Researcher: The target is the sigma subunit of the AP-2 complex from Schizosaccharomyces pombe. The site combines a partly hydrophobic helix with neighbouring loops and a strand that carry basic residues.

The target sequence is: MIQFILIQNRHGKNRLSKYYVPFDDDEKVRLKARIHQLISQRNQKFQANFLEWENSKLVYRRYAGLYFCFCVDSTDNDLAILEMIHFFVEILDSFFGNVCELDLIFNFYKVSAILDEIILGGEIGESNKKSVLERIEALEKLE

The starting design, a 74-residue minibinder, is: NRVLRMIRIYERILERKERRFRRFRSQHFALVANAGGSPEDEQADAAKLAQVQDAEDEAVVVAEKLMELLAEAQ

Here is the predicted structure of the unmutated complex.
Amino acid sequence: MIQFILIQNRHGKNRLSKYYVPFDDDEKVRLKARIHQLISQRNQKFQANFLEWENSKLVYRRYAGLYFCFCVDSTDNDLAILEMIHFFVEILDSFFGNVCELDLIFNFYKVSAILDEIILGGEIGESNKKSVLERIEALEKLE
Amino acid sequence: NRVLRMIRIYERILERKERRFRRFRSQHFALVANAGGSPEDEQADAAKLAQVQDAEDEAVVVAEKLMELLAEAQ
Repeated sequence: MIQFILIQNRHGKNRLSKYYVPFDDDEKVRLKARIHQLISQRNQKFQANFLEWENSKLVYRRYAGLYFCFCVDSTDNDLAILEMIHFFVEILDSFFGNVCELDLIFNFYKVSAILDEIILGGEIGESNKKSVLERIEALEKLE
Repeated sequence: NRVLRMIRIYERILERKERRFRRFRSQHFALVANAGGSPEDEQADAAKLAQVQDAEDEAVVVAEKLMELLAEAQ
């Protein structure tokens, strides 16, 4: 089960936060800062995209200047989580056309809505790219 | 009003910064092409990556100021 998802830039500024289990506001501030600390100290060339996170694990991928971070149960499959991260990024890239940090800043609610079409209650809900994009396009027509 | 004039100014600045950033990115890196922040890609083009990231940072600073002005105008 996914506990939370963060997107941060390389300076630690948060661009998206989604929580599937409850966290206090103080906890949210601390985990964002701590995650930036841990990731910014890692040498991505020689270190895996996984680390221990309290009684859980943090799985992350870097795409240019953005870090996509999924906190998941320690029993979750790391490769499956990495594939989910990549799937989410591919959906964003298809929707926005060469997605970048500016798209996340100006379209935060859309990015959050796109994530909701992929993940429901901390579990993957849809894994077909065409189906996700069709649902997103349908939702835009209702707006 | 003063806030609306500032919004127009920052929109023009952002347009220039974003065009410059996207031009650099299209020549060197795409978000998906740098999946997982591959060490080989970063090592081979570290100076170019830094250039793209600096251009993005300049645009992001302007974008954040524009978002503050838009919120103030509401």

Modeller: The binder uses two helices to cover target L102, I105 and F106, and reaches out to target R10, H11, K13 and R15. All structures and effects on binding here are computed predictions, not measurements.

Researcher: How does the binder fare with E64Y+M67V?

Modeller: The calculation strongly disfavors it. On helix 2, binder E64 forms salt bridges with target K13 and R15, while binder M67 rests against target F106. The candidate has no reliable bound arrangement. Losing the charge or shortening the hydrophobic side chain could each be responsible.

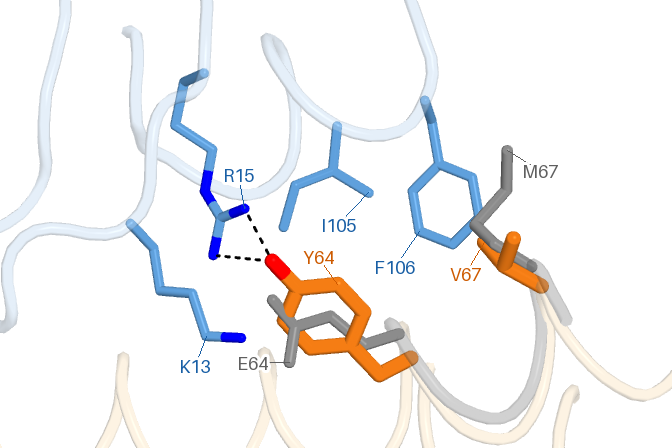
E64Y+M67V is shown with old side chains in gray, new ones in orange, and target K13, R15, I105 and F106 in blue. Throughout, dashed lines are the polar contacts of just the one model drawn; a bond that most other predictions lack is treated as absent in the text.

Researcher: What about L49E+M67E?

Modeller: It is inferior to the start by the score. Binder position 49 on helix 2, previously without a steady partner, gains a salt bridge to target R62, and binder E67 still lies against target F106. Hydrogen bonds also appear elsewhere. Placing a carboxylate against an aromatic face may cost more than these gains repay.

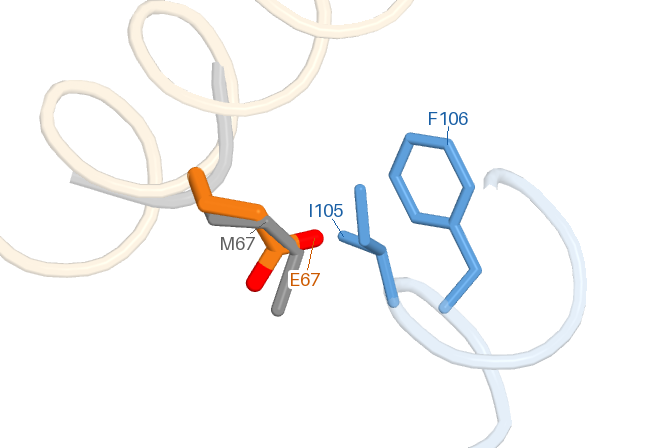
M67E is shown with target I105 and F106.

Researcher: And L14F+E18D, on helix 1?

Modeller: The modelled interaction gets stronger, and this becomes the running best. Binder L14 touches only target F106, whereas phenylalanine spans target L102 and F106. The shorter binder D18 nearly lets go of target L102, which binder F21 now reaches. Aromatic rings plausibly suit this greasy patch better than an acidic side chain, though this pair alone cannot apportion the credit.

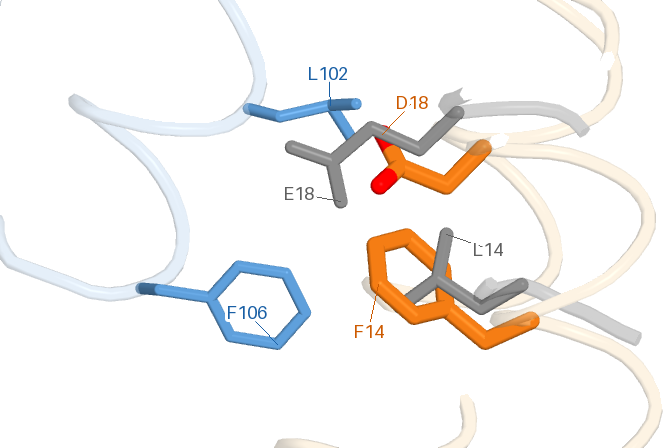
L14F+E18D is shown with target L102 and F106.

Researcher: What does F14Y+Q53E do on that background?

Modeller: It is expected to reduce affinity sharply. In the running best, binder F14 covers target L102 and F106, and binder Q53 on helix 2 leans on target R10. The candidate cannot be placed with confidence, so contacts do not reveal whether the hydroxyl or the new charge is at fault.

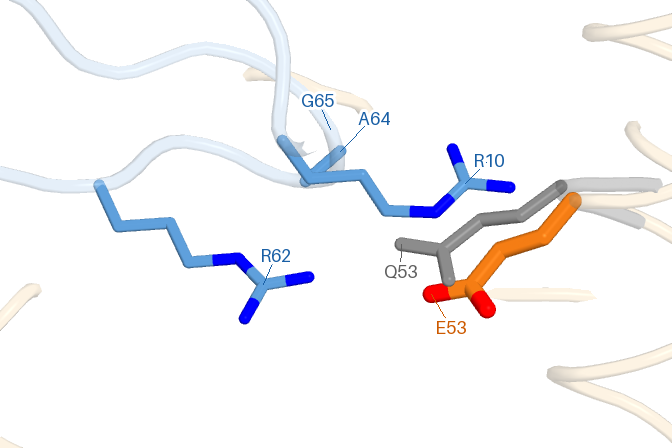
Q53E is shown with target R10, R62, A64 and G65.

Researcher: And F14L by itself?

Modeller: The modelled interaction gets much weaker. Leucine keeps target F106 but loses target L102, and the binder shifts. Binder F21 also leaves target L102, although binder D18 moves against it. Since only position 14 changes, the larger ring appears important, at least alongside D18, and it stays.

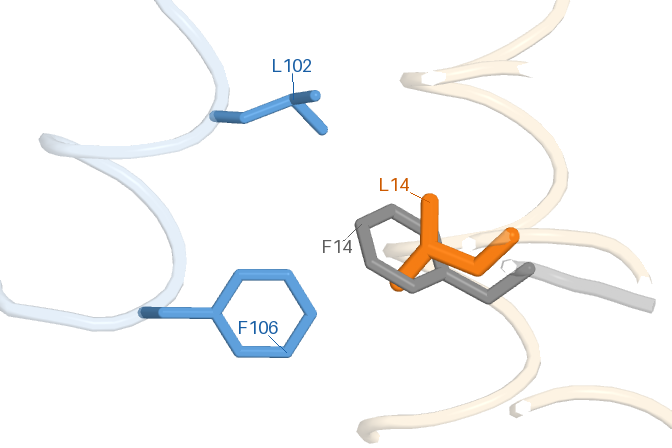
F14L is shown with target L102 and F106.

Researcher: How about A59F, on helix 2?

Modeller: It is probably inferior by the score. Both side chains touch target L102, but with phenylalanine, binder F21 loses target C100 and L102, while binder L31 picks up target L66 and F68. The extra bulk may displace helix 1 from its seat.

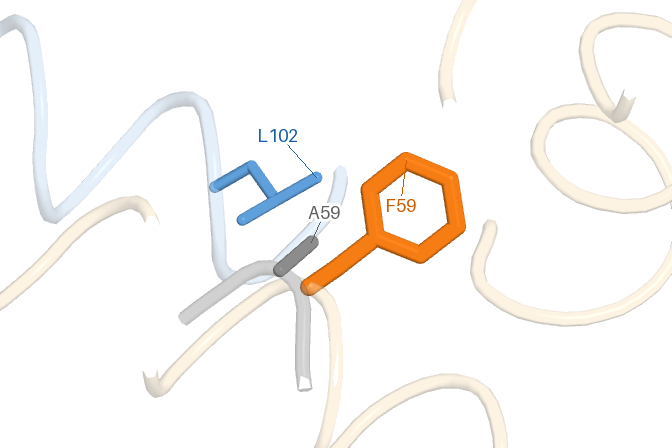
A59F is shown with target L102.

Researcher: What happens with E42Q+V60M?

Modeller: The calculation disfavors it heavily. On helix 2, binder E42 only grazes target K45, whereas binder V60 nestles among target E101, L102 and I105. No dependable complex emerges for the candidate. Crowding by the longer methionine seems the likelier cause, but neither substitution is isolated.

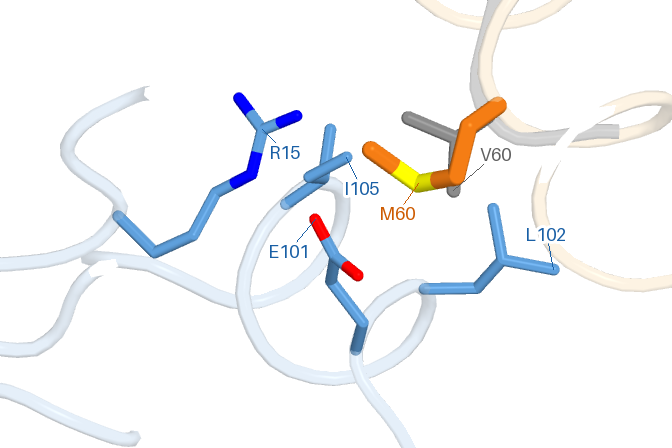
V60M is shown with target R15, E101, L102 and I105.

Researcher: And A63Y?

Modeller: Predicted affinity falls steeply. Binder A63 on helix 2 sits against target F106, and with tyrosine the binder has no convincing placement. A space that suits a methyl group probably cannot take a ring.

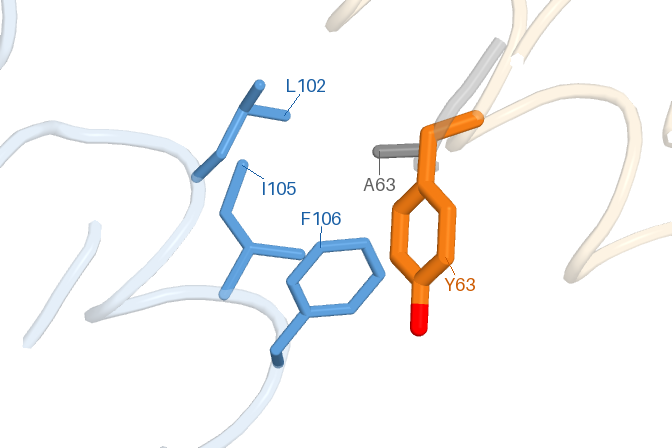
A63Y is shown with target L102, I105 and F106.

Researcher: What about S26A, on helix 1?

Modeller: It is favored by the calculation and joins the running best. Neither side chain has a steady target contact, so the interface does not explain the gain. Alanine's greater helix propensity may steady the segment beside binder R25, which hydrogen-bonds to the backbone of target N98.

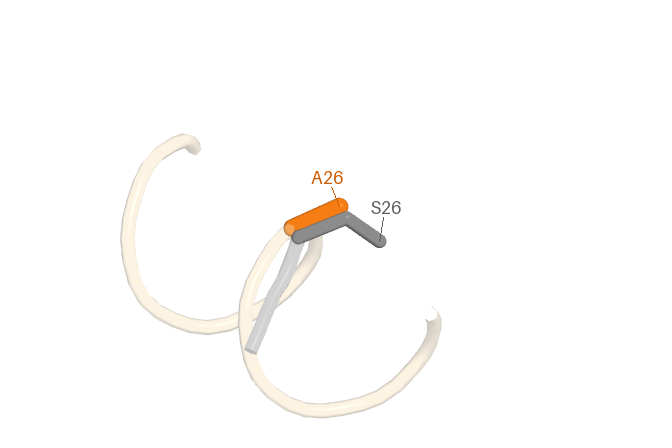
S26A is shown, with no target residue near enough to draw.

Researcher: And D45I, on helix 2?

Modeller: This is expected to enhance affinity, and it is carried forward too. Position 45 makes no lasting target contact before or after, although binder D57 now packs against target H11. The effect is presumably indirect, perhaps because aspartate is poorly suited to the middle of a helix.

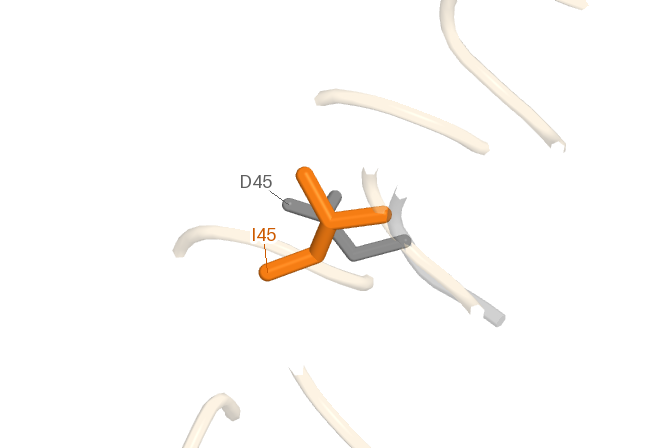
D45I is shown, with no target residue within drawing range.

Researcher: How does A63F compare?

Modeller: It is far inferior by the score. Binder A63 now fits against target I105 and F106, and phenylalanine leaves no trustworthy bound structure. Rings with and without a hydroxyl both fare badly here, which points to size.

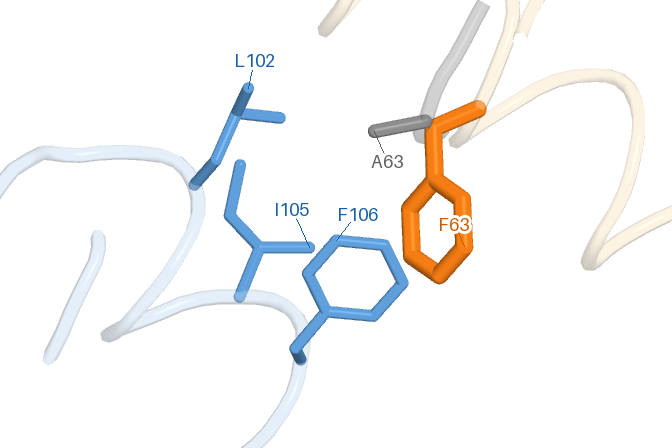
A63F is shown with target L102, I105 and F106.

Researcher: What does Q43E do?

Modeller: The score is about level, so the running best stands. Neither residue at this helix 2 position engages the target steadily. Binder D57 loses its packing against target H11 without evident cost, suggesting that this contact does not account for the gain from D45I.

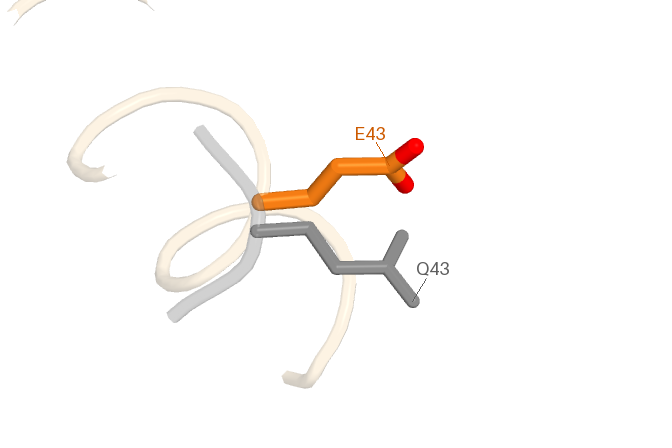
Q43E is shown, with no target residue close enough to include.

Researcher: And E56Q?

Modeller: Predicted affinity is essentially unchanged, and the substitution is not kept. Binder E56 on helix 2 lies near the like charge of target E101, while glutamine just brushes target A64, C100, E101 and L102. Binder D57 now sits near target E101, so the repulsion may simply be relocated.

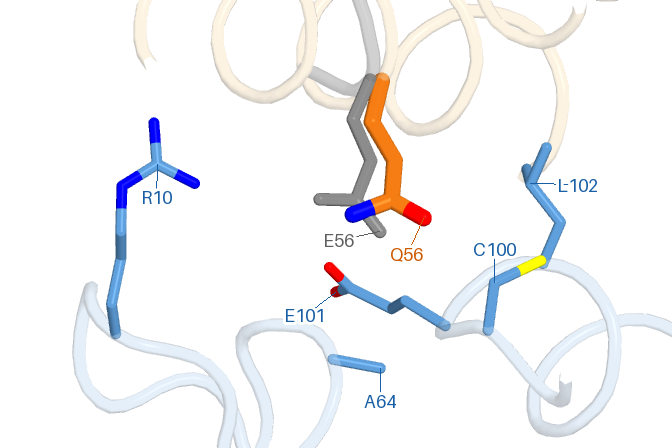
E56Q is shown with target R10, A64, C100, E101 and L102.

Researcher: What about F21V?

Modeller: The modelled interaction becomes far weaker. Binder F21 on helix 1 covers target C100 and L102, and with valine no credible docking remains. The short, branched side chain probably cannot reach that surface, and it is also less suited to a helix.

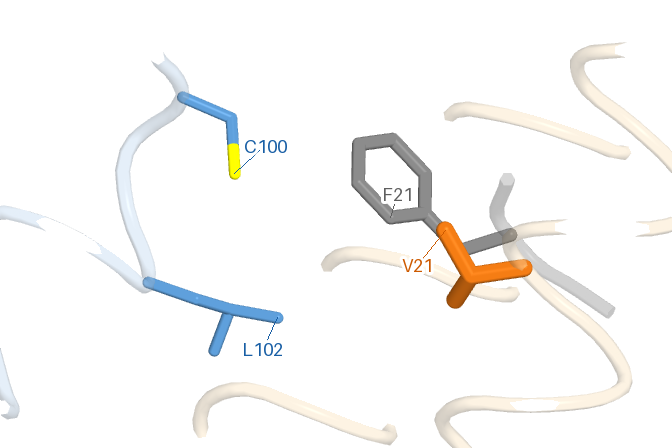
F21V is shown with target C100 and L102.

Researcher: And F14Y alone?

Modeller: The calculation has no clear preference, so F14 stays. Tyrosine covers target L102 and F106 just as phenylalanine does. That casts suspicion on Q53E in the earlier pair, although the background has since changed.

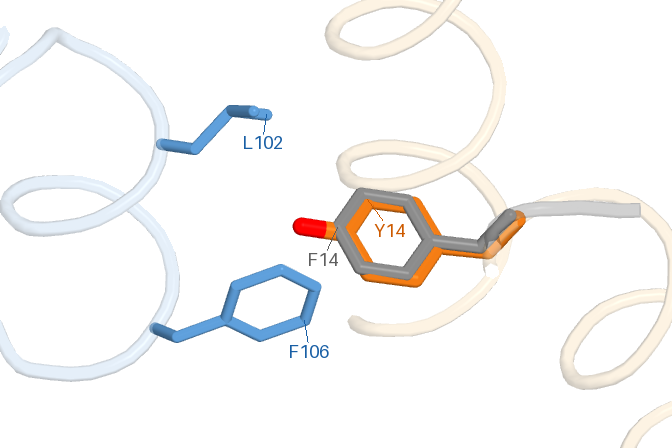
F14Y is shown with target L102 and F106.

Researcher: How does E64D fare?

Modeller: It roughly ties by the score and is not carried forward. Binder E64 pairs with target R15 in the running best, while aspartate pairs with target K13 and R15. Negative charge seems to matter more here than side-chain length.

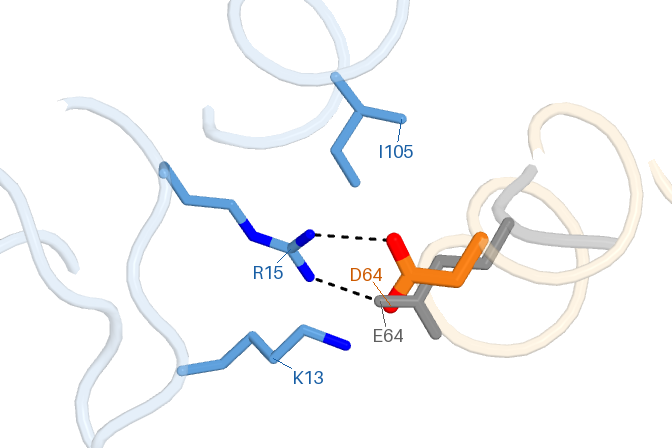
E64D is shown with target K13, R15 and I105.

Researcher: And D57L?

Modeller: It is expected to reduce affinity. Binder D57 on helix 2 forms a salt bridge with target R10 and a hydrogen bond with target H11. Leucine holds neither partner, and binder Q53 also loses target R10. This loop appears to need a polar counterpart.

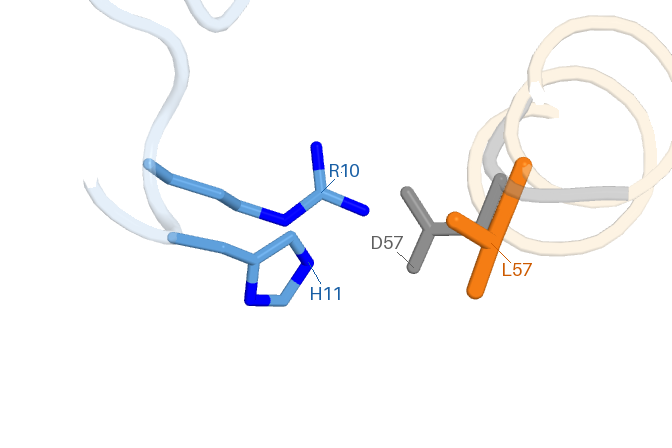
D57L is shown with target R10 and H11.

Researcher: Which candidate is best overall?

Modeller: The one carrying L14F+E18D+S26A+D45I. It is far superior to the start by the score, and its interface is predicted with confidence.

Its sequence is: NRVLRMIRIYERIFERKDRRFRRFRAQHFALVANAGGSPEDEQAIAAKLAQVQDAEDEAVVVAEKLMELLAEAQ

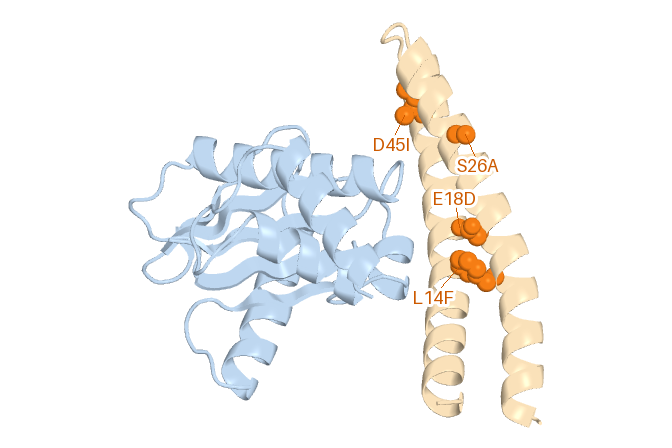
The final complex is shown with the target in pale blue, the binder in pale orange, and side chains that differ from the start as orange spheres.

Researcher: What does this target want from a binder?

Modeller: The predictions favor a closely fitted hydrophobic centre with acidic partners at its edge. On binder helix 1, that means phenylalanine or tyrosine at 14, over target L102 and F106, and phenylalanine at 21, over target C100 and L102. On helix 2, compact binder A59, V60 and A63 lie close against the target helix, while binder L66 and M67 cover target F106.

At the edge, the predictions favor binder D57 facing target R10 and H11, and either acid at binder 64 facing target R15. Away from the interface, they prefer binder A26 and I45, possibly for supporting the fold.

They disfavor rings at binder 63 and probably 59, smaller aliphatic residues at 14 and 21, and leucine at 57. Binder Q53E, V60M, E64Y and replacements of M67 also deserve caution, though that evidence comes only from paired substitutions.